A nanobody on the open strands of a DUF4911 protein

The surface this binder covers is the exposed face of a small sheet, greasy and aromatic in the middle, with charged residues around it and loops along its edges. It belongs to a DUF4911 domain-containing protein from the archaeon Caldisphaera, and the sequence used here may be one domain of it. The binder is a nanobody, a single antibody domain that reaches its target through three loops, CDR1, CDR2 and CDR3. Both the structures and the calls on binding below are computed; nothing here has been measured.

Target sequence: MQHKKLYRIYFTEFNDENFENIVKILKDKYNSQVNVIKSNVIDEFRAIELYLDSDSYLGEIKNLITSLTSSQYVRVDFIDTTR

Starting nanobody: QVQLQESGGGLVQAGGSLRLSCAASGNTFNILRMGWYRQAPGKERELVASISLNGKAKYADSVKGRFTISRDNAKNTVYLQMNSLKPEDTAVYYCAAYTVLFGPSPYVPYREYVYWGQGTQVTVSS

The two are predicted to dock like this:
Amino acid sequence: MQHKKLYRIYFTEFNDENFENIVKILKDKYNSQVNVIKSNVIDEFRAIELYLDSDSYLGEIKNLITSLTSSQYVRVDFIDTTR
Amino acid sequence: QVQLQESGGGLVQAGGSLRLSCAASGNTFNILRMGWYRQAPGKERELVASISLNGKAKYADSVKGRFTISRDNAKNTVYLQMNSLKPEDTAVYYCAAYTVLFGPSPYVPYREYVYWGQGTQVTVSS
Repeated sequence: MQHKKLYRIYFTEFNDENFENIVKILKDKYNSQVNVIKSNVIDEFRAIELYLDSDSYLGEIKNLITSLTSSQYVRVDFIDTTR
Repeated sequence: QVQLQESGGGLVQAGGSLRLSCAASGNTFNILRMGWYRQAPGKERELVASISLNGKAKYADSVKGRFTISRDNAKNTVYLQMNSLKPEDTAVYYCAAYTVLFGPSPYVPYREYVYWGQGTQVTVSS
């Protein structure tokens, strides 16, 4: 894999159509692999993985997700997979 | 770790009202849903009501229209207003908090935990 900078995006979203739209927007904007991690316990809890080429996207991603959902809970983590 | 403390239980006549409170302390930032369960003697613990961070509530059919759950996120406290109480509502009421824990693991994105209070007795006499 050429993209070794993992971002994990967490937010609450009750509307499945809006969630799918958010996934599509992420795929289009970053032209990158987007993985969805499904919660079996908290239906509205959404988790998305996104691989990018740098560590500079945290603020941009958080602002984008915040603008796309009415959620009061948005969290973006950066995971350095190179150890 | 989350600690939950219930209060407001007691003895009440049928048709009466009680208000339960549950205050969360500790690592409360990742509590995504809080709720109330109840357990009568010899029965399984059952959901009464739950509420999300955004204030979206769910209710058991047996309490709809009589019970109202609400949440004060600034105080990390959930409330259950119980009106038109019936003897069938007699049970130990437990507060629950659904949490997520995050870590810097490339393999485990998060873990989910449910924390429980010690319970408060509600007794409705006919």

Numbers run sequentially along each chain, so the nanobody's do not follow an antibody numbering scheme. On the target, Tyr10, Ile37, Phe45, Ala47 and Tyr73 form the greasy middle. Arg8, Glu49, Arg75 and Asp77 bring charge to the strands, while Phe14, the stretch from Lys38 to Glu44, and Ser70 to Gln72 lie in loops. In the starting model, the binder's CDR1 meets Tyr73, Ile42 and Glu44, CDR2 leans on Phe14 and Tyr73, and the long CDR3 covers much of the rest. Each step below is compared with the running best, which at first is the starting nanobody.

Step 1 is R33Y with E112D. The pair is likely a setback, by prediction, and the running best stays. In CDR1, the binder's Arg33 forms a salt bridge with target Glu44; in CDR3, its Glu112 hydrogen-bonds to Ser39 and lies against Val41. The model cannot place either new side chain reliably. Tyrosine has no positive charge to offer Glu44, which may be part of the loss.

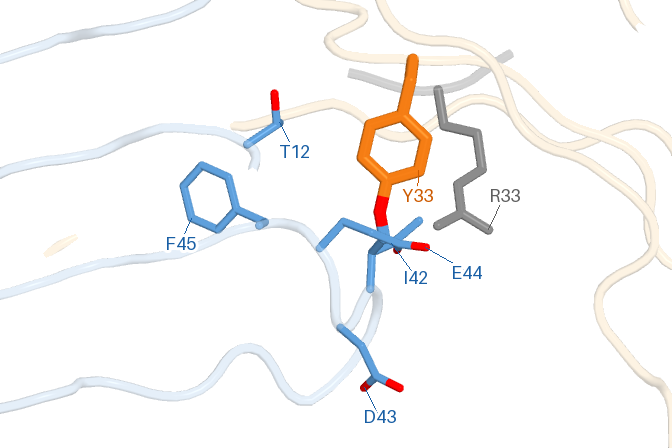
R33Y beside target residues Thr12, Ile42, Asp43, Glu44 and Phe45, with the old side chain in gray, the new one in orange and the target in blue. The close-ups each come from a single predicted structure, whose polar contacts are dashed; the text goes by what most predictions agree on, which may be fewer bonds.

Step 2 combines R33K, N54V and P109I. Predicted annotation for the trio: affinity-reducing. None of it is kept. Arg33 holds Glu44 as before, Asn54 in CDR2 rests on Phe14, and Pro109 in CDR3 touches Arg8 and Ile37 while its backbone hydrogen-bonds to Tyr10. The variant's own contacts are too uncertain to read. Lysine keeps the positive charge at 33, so charge alone doesn't account for the result, and the three swaps can't be separated.

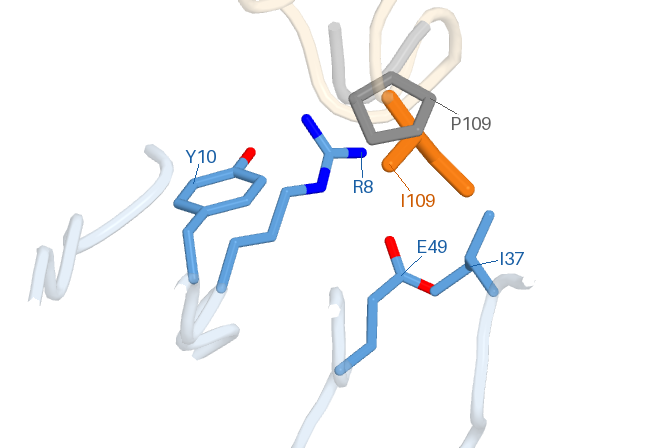
P109I beside target residues Arg8, Tyr10, Ile37 and Glu49.

Step 3 brings N54P, F102H and Y110R. For this variant, predicted affinity for the target falls relative to the running best, which is retained. Asn54 again starts on Phe14. In CDR3, Phe102 spans Tyr10, Phe45, Tyr73 and Arg75, and Tyr110 sits on Tyr10 and Phe45. No dependable placement emerges for the replacements. A likely contributor is Arg110, which would bring a positive charge to a mostly greasy patch.

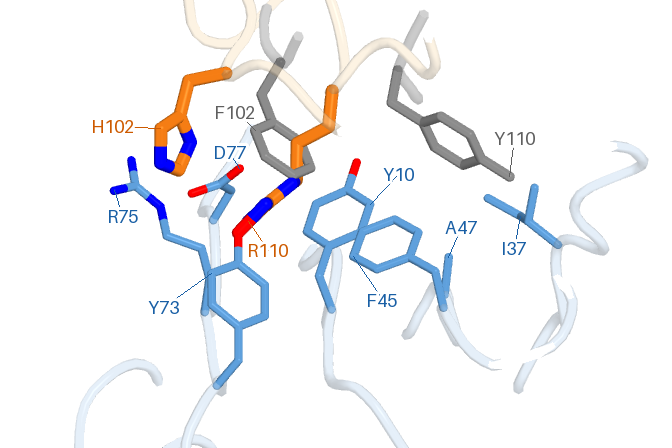
F102H and Y110R beside target residues Tyr10, Ile37, Phe45, Ala47, Tyr73, Arg75 and Asp77.

Step 4 is F102L with P104N, both in CDR3. If the pair goes ahead, the running best is expected to be outperformed as a binder of the target, so both swaps are carried forward. Leu102 keeps Tyr10 and Arg75 but gives up Phe45 and Tyr73. Asn104 just grazes Ile79, where Pro104 had no lasting contact, and the unchanged Tyr110 now also reaches Ala47. These contacts don't clearly explain the gain, and the two swaps are not tested apart.

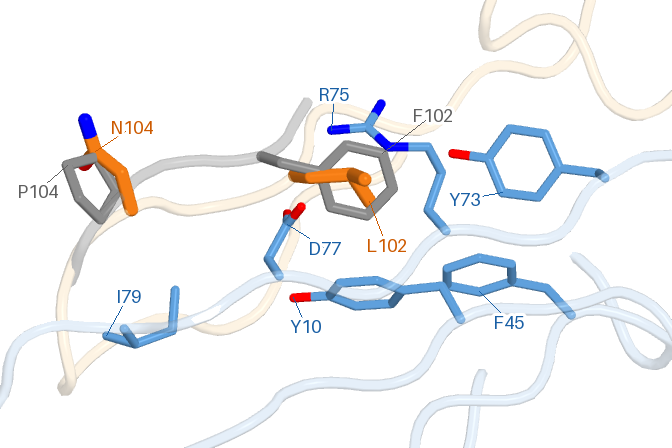
F102L and P104N beside target residues Tyr10, Phe45, Tyr73, Arg75, Asp77 and Ile79.

Step 5 puts Y98N, T99D and S105N into CDR3. If I had to sum up the predicted effect in a word, it'd be worse, and by a large margin; the swaps are dropped. Tyr98 lies on Val41 and Ile42, Thr99 only brushes Ile42, and Ser105 hydrogen-bonds to Arg8 through its backbone. Where the new residues go is unclear. Asn98 is smaller and more polar than tyrosine, probably a poor match for two greasy neighbors.

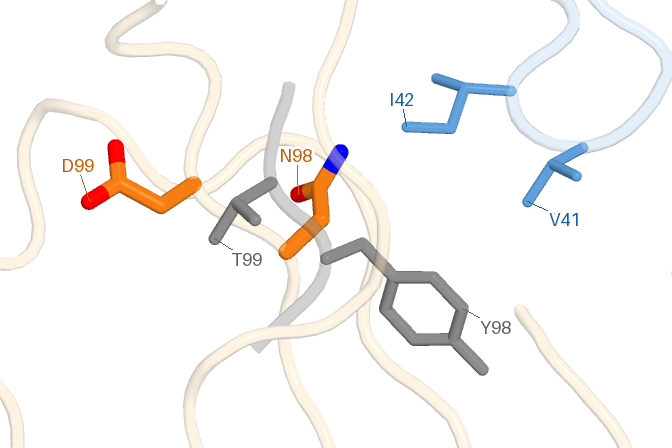
Y98N and T99D beside target residues Val41 and Ile42.

Step 6 changes CDR1 with F29E, N30I and L32V. The set is predicted to be a heavy loss for binding, and the running best is unchanged. Phe29 has only a marginal contact with Tyr73, Asn30 hydrogen-bonds to and packs against that same tyrosine, and Leu32 touches Ile42, Phe45 and Tyr73. The variant's arrangement is unresolved. Isoleucine's side chain cannot hydrogen-bond, which may hurt at 30, but the blame can't be divided among the three.

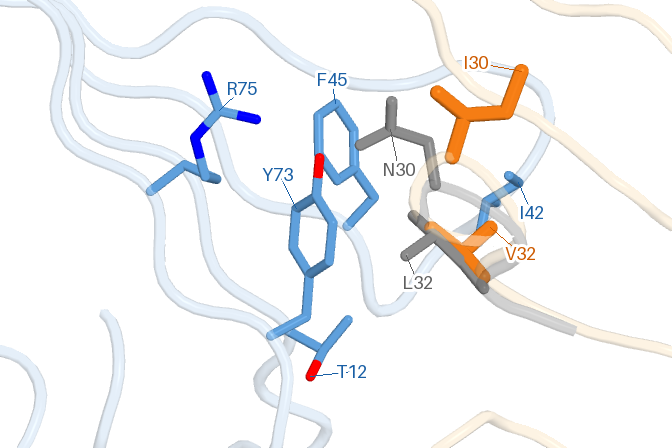
L32V and N30I, laid onto the earlier design's pose, beside target residues Thr12, Ile42, Phe45, Tyr73 and Arg75.

Step 7 joins F29L in CDR1, N54D in CDR2 and Y107W in CDR3. Together they are likely a severe setback, according to the prediction, and are not kept. Phe29 and Tyr107 start with little to lose, making only glancing contact with Tyr73 and Arg8 respectively. Asn54 has the fuller contact, on Phe14. The new contacts can't be called. Asp54 would set a negative charge near Phe14's greasy ring, one possible reason among several.

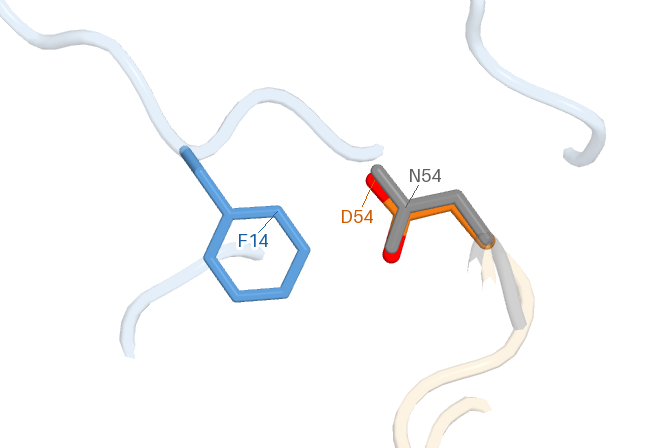
N54D, laid onto the earlier design's pose, beside target residue Phe14.

Step 8 is L53Y, Y98F and V100A. Predicted annotation: affinity-neutral. The running best stays as it was. In CDR2, position 53 moves from Tyr73 to Gln72 as leucine becomes tyrosine. In CDR3, Phe98 still covers Val41 and Ile42, and Ala100 still meets Phe45. The hydrogen bond from Asn30 to Tyr73 disappears. Phe98 keeps the aromatic ring, which probably helps the CDR3 contacts hold.

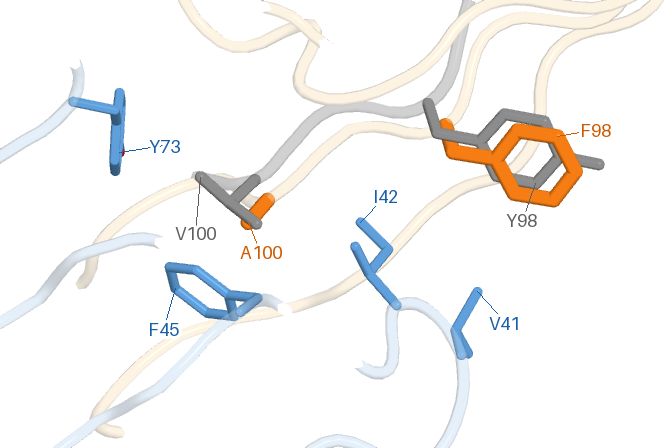
Y98F and V100A beside target residues Val41, Ile42, Phe45 and Tyr73.

Step 9 pairs R33G with N54V. For this variant, predicted affinity for the target falls sharply relative to the running best, so neither swap is adopted. Arg33 starts in its salt bridge with Glu44, and Asn54 on Phe14. The model gives no trustworthy view of what follows. Glycine has no side chain with which to rebuild the salt bridge, a likely part of the loss, though Val54 may add to it.

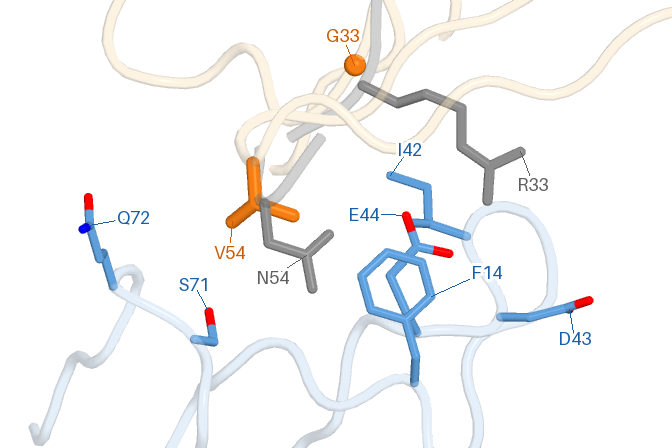
N54V and R33G beside target residues Phe14, Ile42, Asp43, Glu44, Ser71 and Gln72.

Step 10 applies V100I, P109G and Y110F to CDR3. If they go ahead, the running best is expected to be matched as a binder of the target, and it is left in place. Ile100 adds Ile42 to the existing contact with Phe45. Gly109 loses Arg8 and Ile37 but keeps its backbone hydrogen bond to Tyr10. Tyr110 hydrogen-bonds to the backbone of Ser39; Phe110 gives that up, yet still covers Ile37, Phe45 and Ala47 and also touches Tyr10 and Ser39. Val108 gains a backbone hydrogen bond to Arg8. Gains and losses seem to offset each other.

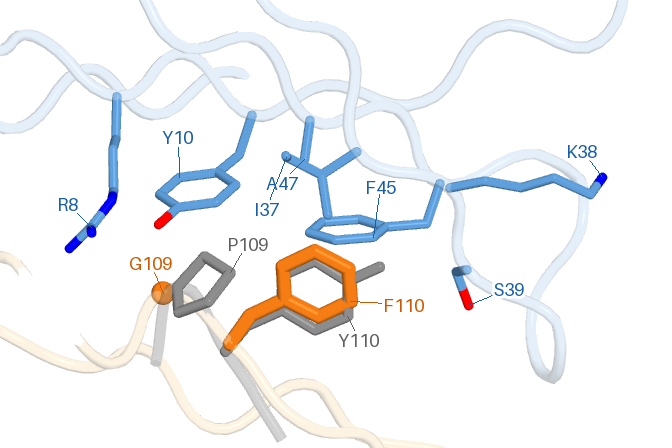
Y110F and P109G beside target residues Arg8, Tyr10, Ile37, Lys38, Ser39, Phe45 and Ala47.

Step 11 is Y98L, N104P and E112Y, all in CDR3. In a word, the predicted effect is worse, and far so; the running best holds. Tyr98 starts on Val41 and Ile42, Asn104 at the fringe of Ile79, and Glu112 on Val41, with hydrogen bonds to Ser39 and the backbone of Ile42. The replacements have no settled position. Leu98 is greasy but lacks the aromatic ring that Phe98 keeps, which may matter here.

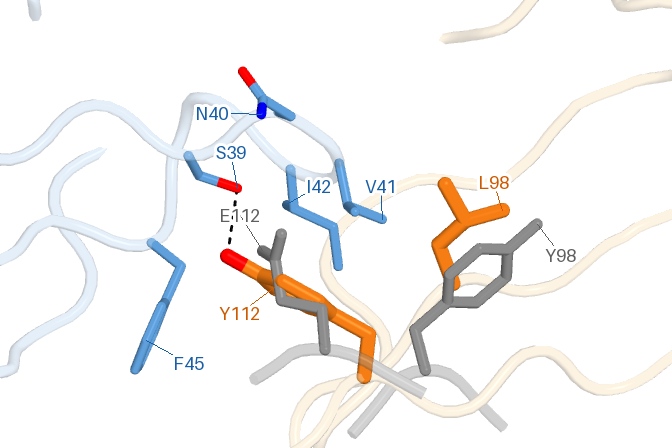
E112Y and Y98L beside target residues Ser39, Asn40, Val41, Ile42 and Phe45.

Step 12 combines L32V in CDR1 with L102M and N104K in CDR3. The trio is predicted to be a large loss for binding and is set aside. Leu32 meets Ile42, Phe45 and Tyr73, Leu102 meets Tyr10 and Arg75, and Asn104 does little more than skim Ile79. How the variant sits is anyone's guess. Valine is smaller than leucine and may cover less of those three neighbors, but this step doesn't isolate it.

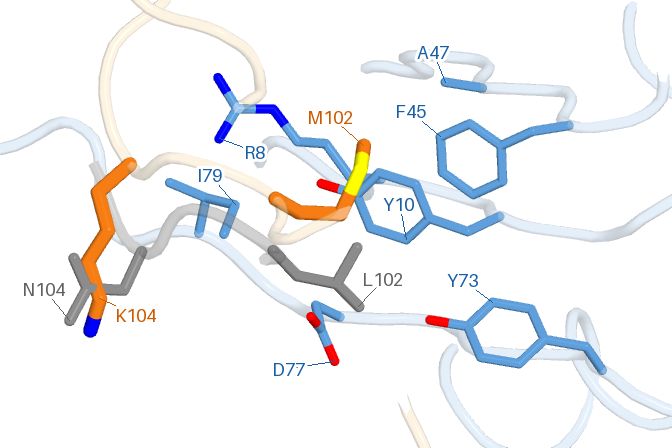
L102M and N104K, laid onto the earlier design's pose, beside target residues Arg8, Tyr10, Phe45, Ala47, Tyr73, Asp77 and Ile79.

Step 13 is L32P with S105Y. By prediction the pair is likely a major setback, and the running best remains. This time the contacts can be read. Pro32 keeps Ile42 but loses Phe45 and Tyr73, while position 105 retains its backbone hydrogen bond to Arg8. Elsewhere, Asn30 and Leu53 let go of Tyr73, and Lys56 leaves Phe14. The smaller proline probably covers less greasy surface, though Tyr105 could also be disruptive.

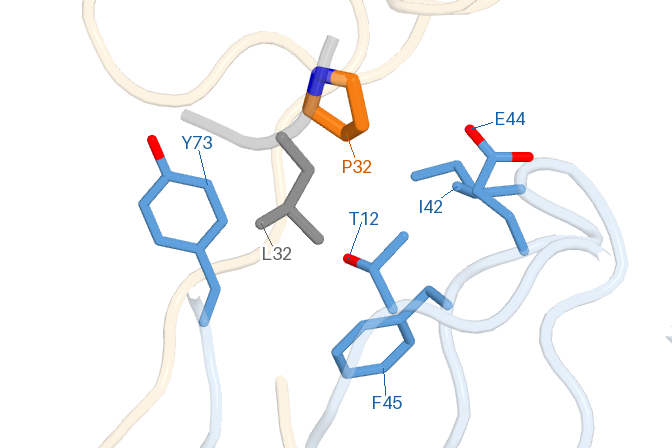
L32P beside target residues Thr12, Ile42, Glu44, Phe45 and Tyr73.

Step 14 brings L53I, P109E and Y110F. Predicted annotation: affinity-enhancing. All three are carried forward into a new running best. Ile53 touches Gln72 as well as Tyr73. Glu109 keeps the contacts with Arg8 and Ile37 and the backbone hydrogen bond to Tyr10, and Phe110 keeps Ile37, Phe45 and Ala47 while trading its hydrogen bond to Ser39 for packing. Asn54 gains a hydrogen bond to Thr12 and contact with Ser71, and Val108 a backbone hydrogen bond to Arg8. Glu109's negative charge may suit Arg8, although Glu49 is an unfavorable neighbor. No single swap can claim the gain.

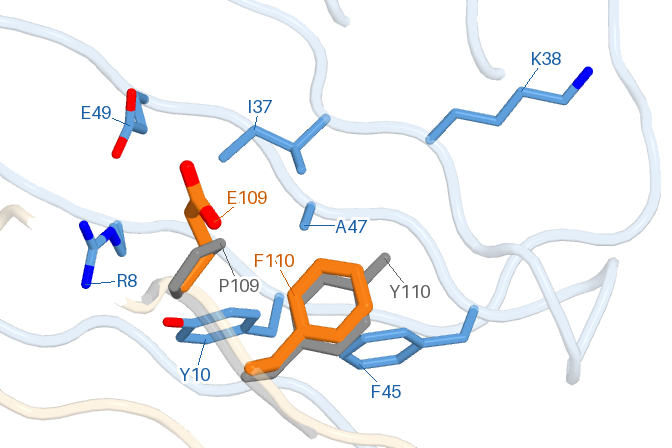
Y110F and P109E beside target residues Arg8, Tyr10, Ile37, Lys38, Phe45, Ala47 and Glu49.

Step 15 is I53L with V108G. For this variant, predicted affinity for the target falls relative to the running best, and both swaps are left out. Leu53 keeps Tyr73 but loses Gln72, while Gly108 preserves the backbone hydrogen bond to Arg8. Leu32 loses Thr12, and Asn54 loses both Thr12 and Ser71. The smaller set of CDR1 and CDR2 contacts fits the drop, without showing which swap causes it.

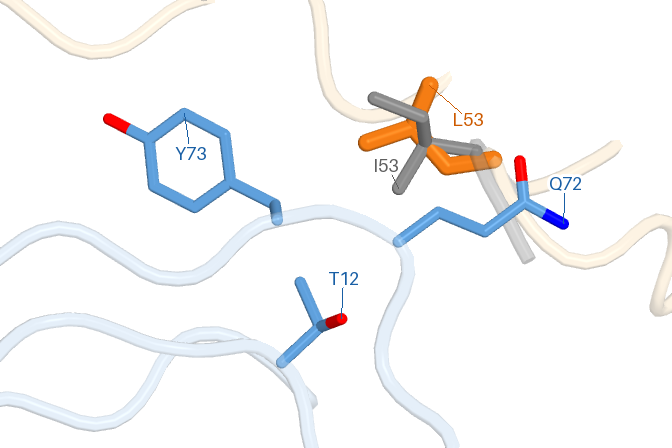
I53L beside target residues Thr12, Gln72 and Tyr73.

Step 16 pairs L32I with E112F. If it goes ahead, the running best is expected to be much the better binder of the target, so it stays. Leu32 touches Thr12, Ile42, Phe45 and Tyr73. Glu112 packs on Ser39 and Val41 and hydrogen-bonds to Ser39 and to the backbone of Asn40, Val41 and Ile42. The variant's contacts remain obscure. Phenylalanine's side chain can't replace those hydrogen bonds, a probable cost, with Ile32 as a second suspect.

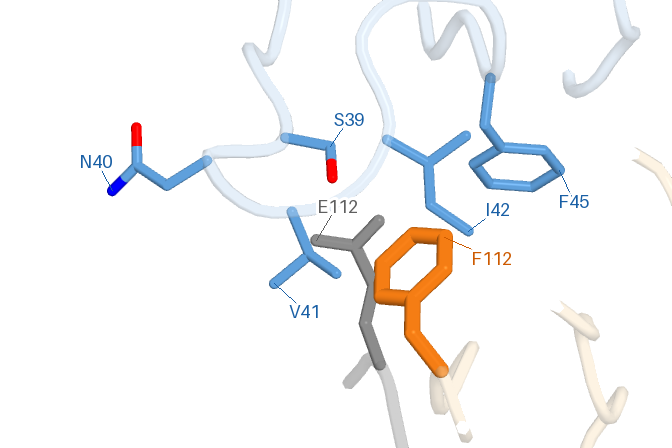
E112F beside target residues Ser39, Asn40, Val41, Ile42 and Phe45.

Step 17 is L32I with F110Y. The one-word summary of its predicted effect is worse, again by a wide margin, and neither swap is kept. Leu32 starts with the same four neighbors as in the previous step, and Phe110 on Ile37, Ser39, Phe45 and Ala47. The new contacts can't be made out. Tyr110 served in the earlier running best, so suspicion leans toward Ile32, but the pair is never split.

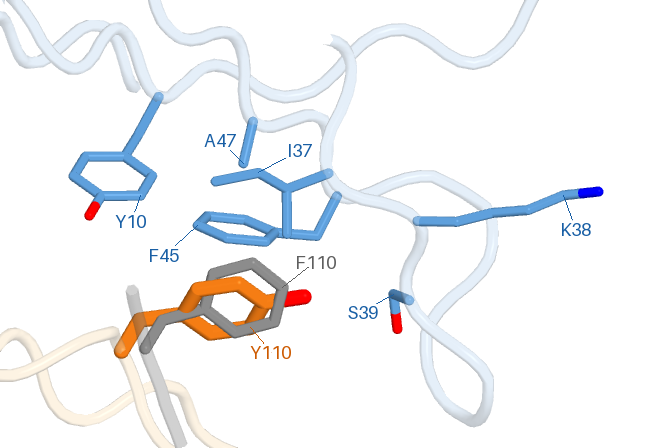
F110Y beside target residues Tyr10, Ile37, Lys38, Ser39, Phe45 and Ala47.

The overall best is therefore the design from step 14, which carries L53I, F102L, P104N, P109E and Y110F. It is predicted to bind far better than the starting nanobody, through an interface modelled with moderate confidence.

Final nanobody: QVQLQESGGGLVQAGGSLRLSCAASGNTFNILRMGWYRQAPGKERELVASISINGKAKYADSVKGRFTISRDNAKNTVYLQMNSLKPEDTAVYYCAAYTVLLGNSPYVEFREYVYWGQGTQVTVSS

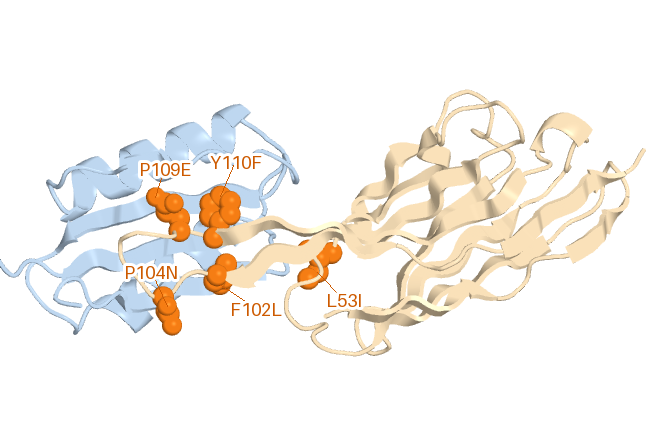
The whole final complex, with the target in pale blue, the binder in pale orange and the side chains that differ from the start as orange spheres.

What the predictions favor is a greasy, well-fitted center with polar anchors around it. Keep leucine at 32, against Ile42, Phe45 and Tyr73: every variant with valine, isoleucine or proline there fares far worse, though always in company. Keep Arg33 for Glu44, since tyrosine, lysine and glycine all appear in losing sets. Position 98 wants an aromatic side chain over Val41 and Ile42; phenylalanine is tolerated, while asparagine and leucine come with large losses. Glu112 is best left alone, as aspartate, tyrosine and phenylalanine all coincide with losses.

Position 110 favors a flat aromatic over Ile37, Phe45 and Ala47. Phenylalanine and tyrosine both appear in good designs, whereas arginine appears in a poor one. Leucine at 102, isoleucine at 53 and glutamate at 109 belong to the best design, but their separate contributions are unknown. Asn54 is worth keeping, because valine, proline and aspartate turn up only in losing sets. Position 100 looks more forgiving, accepting alanine or isoleucine in neutral ones. Above all, avoid charged or small polar side chains against the greasy center, and avoid trimming Leu32.